Mutating a nanobody against a 4'-phosphopantetheinyl transferase domain

The target is a 4'-phosphopantetheinyl transferase domain-containing protein from Debaryomycetaceae.

Target sequence: MNKYGLVLGIGADILQSTRIARLLTKSPSFVSKFSKRILHPTYEYPKLEKLAQSQQVQYLSGAWCAKEAVFKTLDLPDQKQFEFKSWYRYYDSNGKPYIKNDMYKHSDEEFHLSISHDDSIVMATVLRQKIINV

Starting nanobody, numbered sequentially along its chain: QVQLQESGGGLVQPGGSLRLSCAASGFTFRNYDMSWVRQAPGEGREWVSTILWRRVFTYYADSVEGRFTIARDNVKNTLYLLMDSLKSDDTAVYYCARDATDSTTDLYDYWGQGTQVTVSS

All structures and binding outcomes here are computational estimates, and none has been measured.

1. Does L52Y+A100D do anything to binding at all? Yes, it is predicted to weaken it, so the starting design remains the reference. In the binder's CDR2 loop, Leu52 rests against the target's Leu23 and Trp64, whereas tyrosine keeps only Trp64. In CDR3, Ala100 lies against target Arg22, which aspartate merely grazes. A larger, more polar side chain may fit poorly at either site.

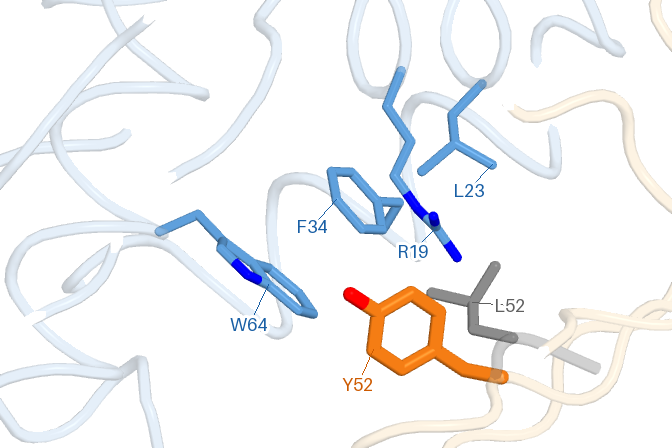
L52Y near target Leu23, Phe34 and Trp64, with the old side chain gray, the new one orange and target residues blue. These views use one predicted model apiece and draw its polar contacts as dashes; the text follows the consensus of the predictions, so the two can differ.

2. Weaker or stronger: the binder with Y108E? Neither, by prediction, and the reference stands. The hydrogen bond from CDR3's Tyr108 to target Lys26 becomes a salt bridge, while binder Asp33 loses its own with target Arg19. Either side chain offers the lysine an oxygen, which may explain the tie.

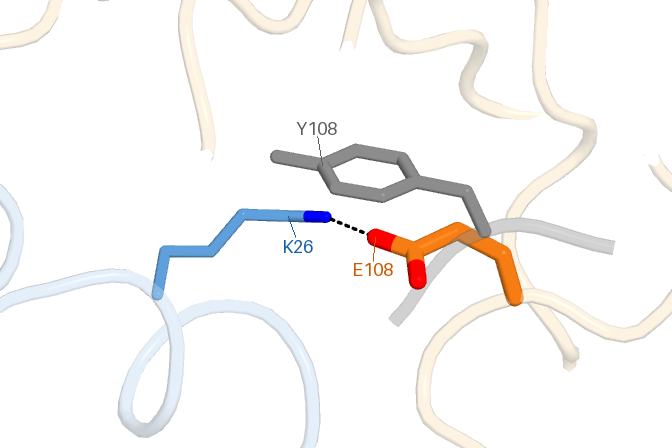
Y108E beside target Lys26.

3. Could F57W cost the binder some of its grip on the target? No, the predicted grip tightens, and this becomes the reference. Phe57 in CDR2 touches the target's Arg37, Trp64 and Phe84; tryptophan keeps these and also reaches Phe34 and Ile38. Its larger ring probably fills this mostly hydrophobic patch better, outweighing losses such as binder Asp33's salt bridge.

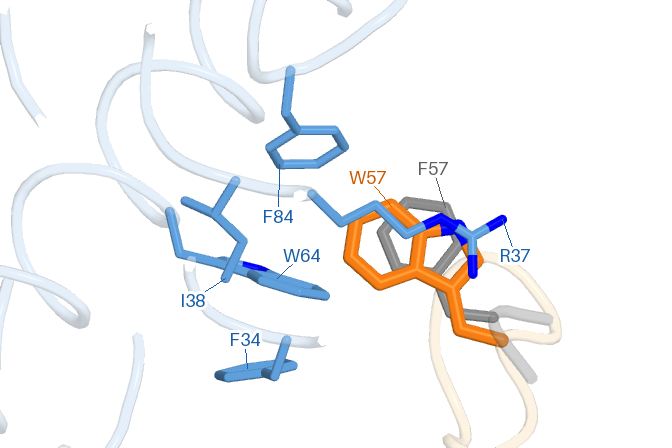
F57W among target Phe34, Arg37, Ile38, Trp64 and Phe84.

4. Does R54M+W57L change binding at all? Yes, modelled binding weakens, and the pair is dropped. In the reference, CDR2's Arg54 forms salt bridges with target Asp13 and Glu68 and contacts Trp64 and the Ile14 backbone; methionine only leans on Glu68. Binder Leu57 gives up target Phe34, Ile38 and Phe84. Lost charge pairing and lost aromatic surface could both contribute.

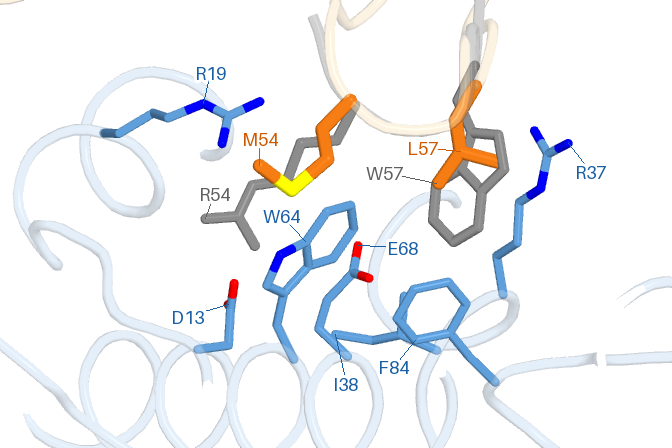
R54M+W57L with target Asp13, Arg37, Ile38, Trp64, Glu68 and Phe84.

5. Weaker or stronger: the binder with Y59F+L107F? Weaker, as computed, so neither mutation stays. Without its hydroxyl, the ring at CDR2 position 59 still meets the target's Phe30, Lys33 and Phe34. CDR3 position 107 trades target Arg22 for Thr25, and binder Ser35 and Thr50 lose their hydrogen bonds to target Lys26. The disturbance around that lysine may be the cost, though either mutation could cause it.

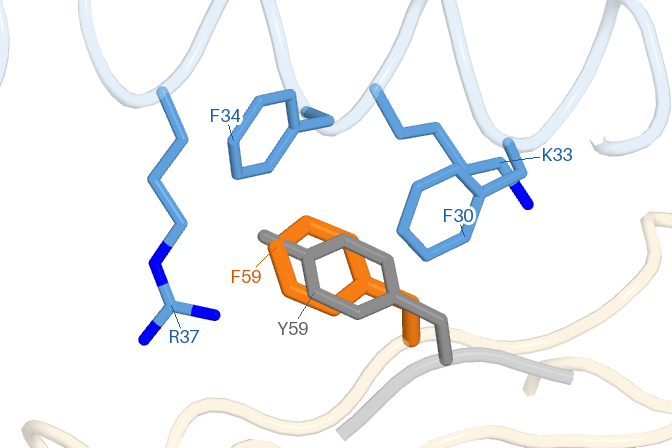
Y59F beside target Phe30, Lys33 and Phe34.

6. Could R55W+T104P loosen the binder's grip? No, the grip is expected to tighten, making this the reference. Arg55 in CDR2 pairs with target Glu68 and touches Phe71 and Phe84. Tryptophan keeps those partners, with a hydrogen bond replacing the salt bridge, and adds target Phe82. CDR3 position 104 only brushes target Arg22, before and after. An indole seems well suited to an aromatic patch containing an acid, although proline may also help by stiffening its loop.

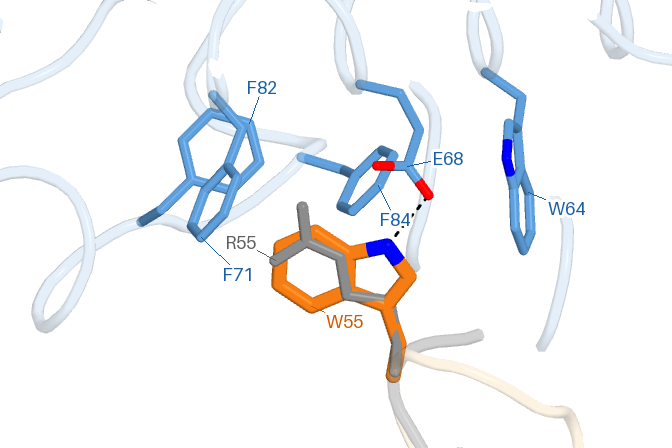
R55W among target Glu68, Phe71, Phe82 and Phe84.

7. Does W55M+P104R do anything to binding? Yes, it greatly weakens predicted binding and is discarded. Binder Met55 touches the target's Trp64 and Phe84 but loses Glu68, Phe71 and Phe82. Binder Arg104, like the proline, hardly meets target Arg22. The contacts point toward the missing indole, though a looser, more positive CDR3 could share the blame.

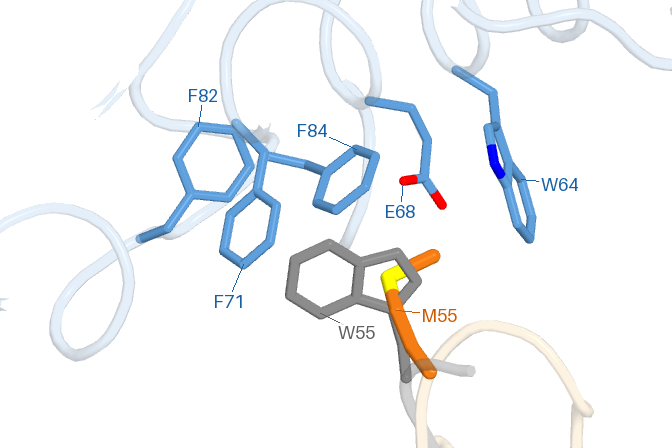
W55M with target Trp64, Glu68, Phe71, Phe82 and Phe84.

8. Weaker or stronger: the binder with L107F+Y108F? Much weaker in the prediction, so the reference holds. Binder position 107 again shifts from target Arg22 to Thr25, and Phe108 lacks the hydroxyl that bonded to target Lys26. That bond plausibly matters, but L107F also appears in the weaker design of trial 5, and the effects cannot be separated.

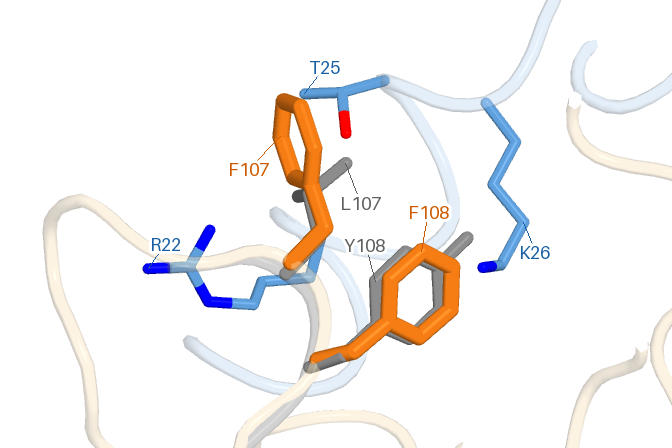
L107F+Y108F near target Arg22, Thr25 and Lys26.

9. Could T50R+L107P cost the binder some grip? Yes, the modelled grip loosens, and both are left behind. Thr50 in CDR2 sits against target Lys26; arginine adds contact with target Phe30 but brings a positive charge close to the lysine. Binder position 107 exchanges its contact with target Arg22 for a backbone hydrogen bond to Lys26, while framework Trp47 loses target Lys26 and Phe30. Repulsion and crowding are plausible causes.

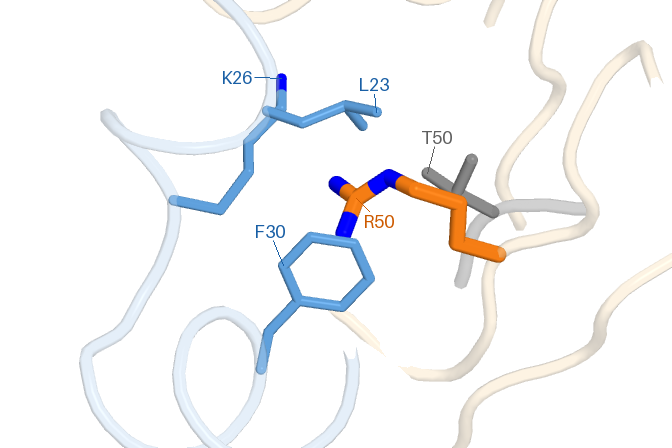
T50R beside target Leu23, Lys26 and Phe30.

10. Does D99E+T101H affect binding at all? Not really: it is computed to be about neutral, and the reference is unchanged. In CDR3, Glu99 preserves aspartate's salt bridge to target Lys26, and His101 preserves threonine's backbone hydrogen bond to target Arg22. A conserved charge and a bond made through the main chain probably explain the tolerance.

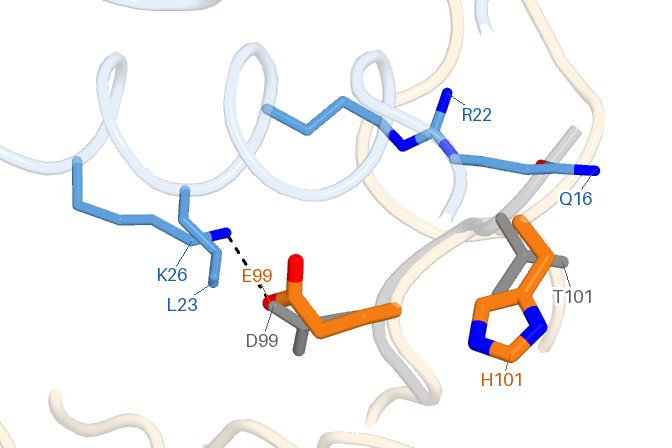
D99E+T101H near target Arg22 and Lys26.

11. Weaker or stronger: the binder with Y59S+Y108R? Far weaker, by prediction, and it is set aside. Binder Ser59 retains target Phe30 but no longer reaches Lys33 or Phe34. Binder Arg108 loses tyrosine's hydrogen bond to target Lys26 and only skims Arg22. Removing a ring and bringing positive charge to a basic surface may both hurt.

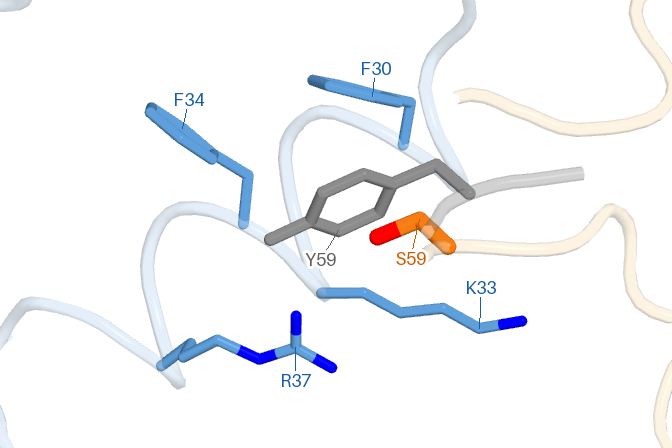
Y59S with target Phe30, Lys33 and Phe34.

12. Could T58Q+T101W weaken the binder's hold? Yes, the predicted hold slackens, so the reference stays. CDR2 position 58 remains at the fringe of target Arg37, and binder position 101 keeps its backbone bond to target Arg22. These contacts do not explain the decline, though elsewhere binder Arg54 comes close to the like-charged target Lys72.

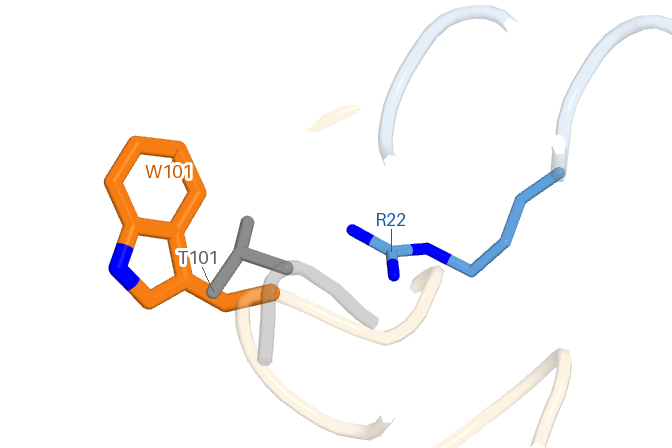
T101W beside target Arg22.

13. Does W53G+L107T do anything to binding at all? Yes, it strengthens modelled binding and becomes the reference. CDR2's Trp53 lies against target Arg19 and CDR3's Leu107 against target Arg22, while their smaller replacements make only glancing contact. Elsewhere, binder Thr50 regains its hydrogen bond to target Lys26, binder Trp55 reaches target Trp64, and the backbone of binder Thr101 bonds to target Thr18, although binder Arg54 loses target Glu68. Less bulk may let the loops settle better, but neither mutation can be credited alone.

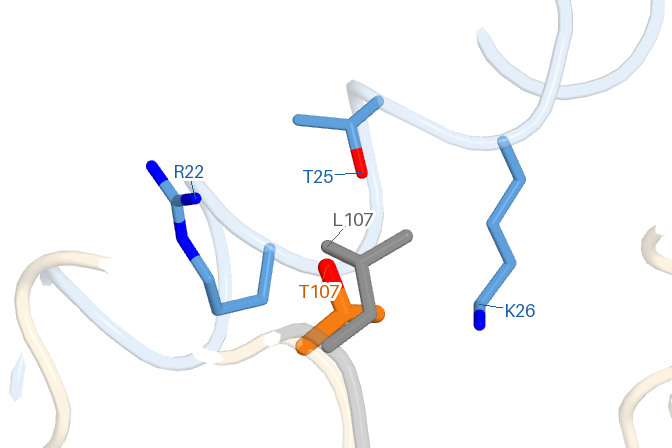
L107T near target Arg22, Thr25 and Lys26.

14. Weaker or stronger: the binder with D33P+D102Y? Much weaker, as modelled, so neither is kept. Asp33 in CDR1 forms a salt bridge with target Arg19, and Asp102 in CDR3 brushes target Gln16 and Thr18; neither replacement holds a consistent contact. The same bridge disappears without a net penalty in trials 2 and 3, so proline's backbone constraints or the change at 102 may matter more.

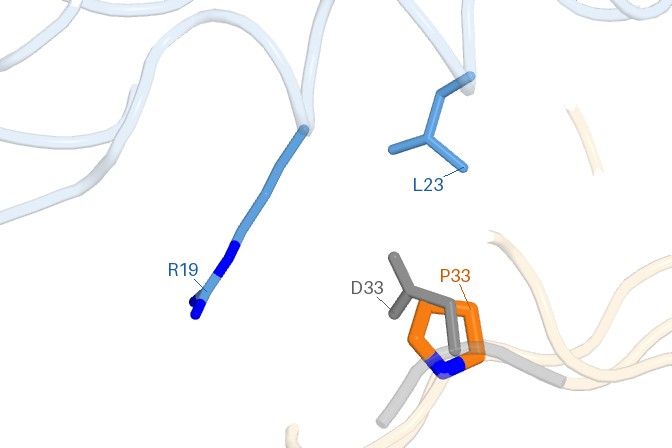
D33P near target Arg19 and Leu23.

15. Could Y59E cost the binder some of its grip? Yes, the predicted grip loosens sharply, and the mutation is dropped. Glutamate still touches the target's Phe30 and Lys33 and gains a salt bridge with Arg37, but loses Phe34. Binder Leu52 also parts from target Leu23. The new charge pair apparently cannot replace an aromatic ring beside these phenylalanines.

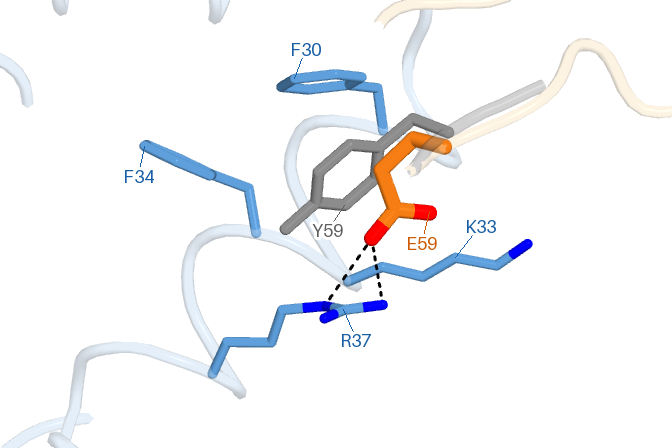
Y59E among target Phe30, Lys33, Phe34 and Arg37.

16. Does D106N make any difference to binding? Not really: the prediction is about the same, and the reference remains. Both aspartate and asparagine at this CDR3 position scarcely reach target Arg22, suggesting that the charge contributes little here.

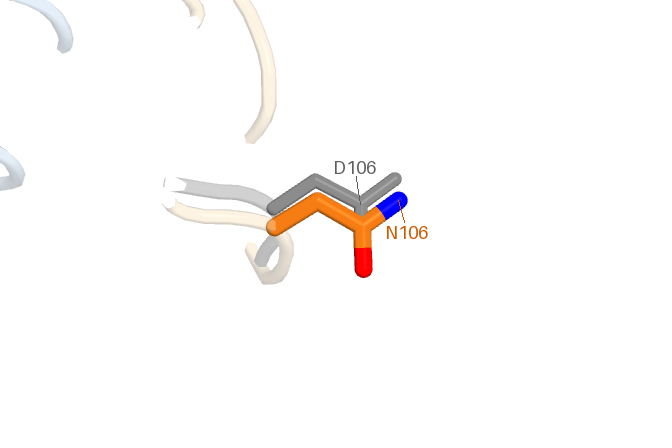
D106N, with no target residue close enough to be drawn.

The best design overall comes from trial 13. It carries W53G+R55W+F57W+T104P+L107T and is predicted to bind far better than the starting nanobody, with a confidently modelled interface.

Final sequence: QVQLQESGGGLVQPGGSLRLSCAASGFTFRNYDMSWVRQAPGEGREWVSTILGRWVWTYYADSVEGRFTIARDNVKNTLYLLMDSLKSDDTAVYYCARDATDSPTDTYDYWGQGTQVTVSS

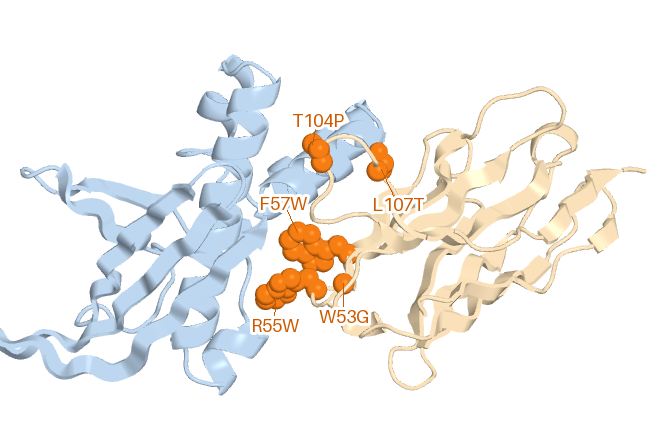
The whole final complex, with the target pale blue, the binder pale orange and side chains that differ from the start as orange spheres.

For this target, the predictions favor large aromatic side chains at binder positions 55, 57 and 59. Trp57, a gain on its own, covers the target's Phe34, Arg37, Ile38, Trp64 and Phe84. Binder Trp55 lies among target Trp64, Phe71, Phe82 and Phe84 while hydrogen bonding to Glu68. Binder Tyr59 covers target Phe30, Lys33 and Phe34, and the aliphatic Leu52 adds packing against target Leu23 and Trp64.

They also favor oxygen-bearing partners for the target's basic residues. Binder Ser35, Thr50, Asp99 and Tyr108 surround target Lys26, with framework Trp47 alongside, and glutamate is tolerated at 99 or 108. Binder Asp33 and Glu65 pair with target Arg19 and Lys33, respectively. Smaller residues at binder positions 53 and 107 are favored when introduced together.

The changes to avoid, by these predictions, are removing the rings at binder positions 55, 57 or 59, placing positive charge near target Lys26 or stripping away its hydrogen bonds, and putting phenylalanine at binder position 107 or proline at 33. Apart from Y59E, these warnings rest on paired mutations, so each one's individual share is uncertain.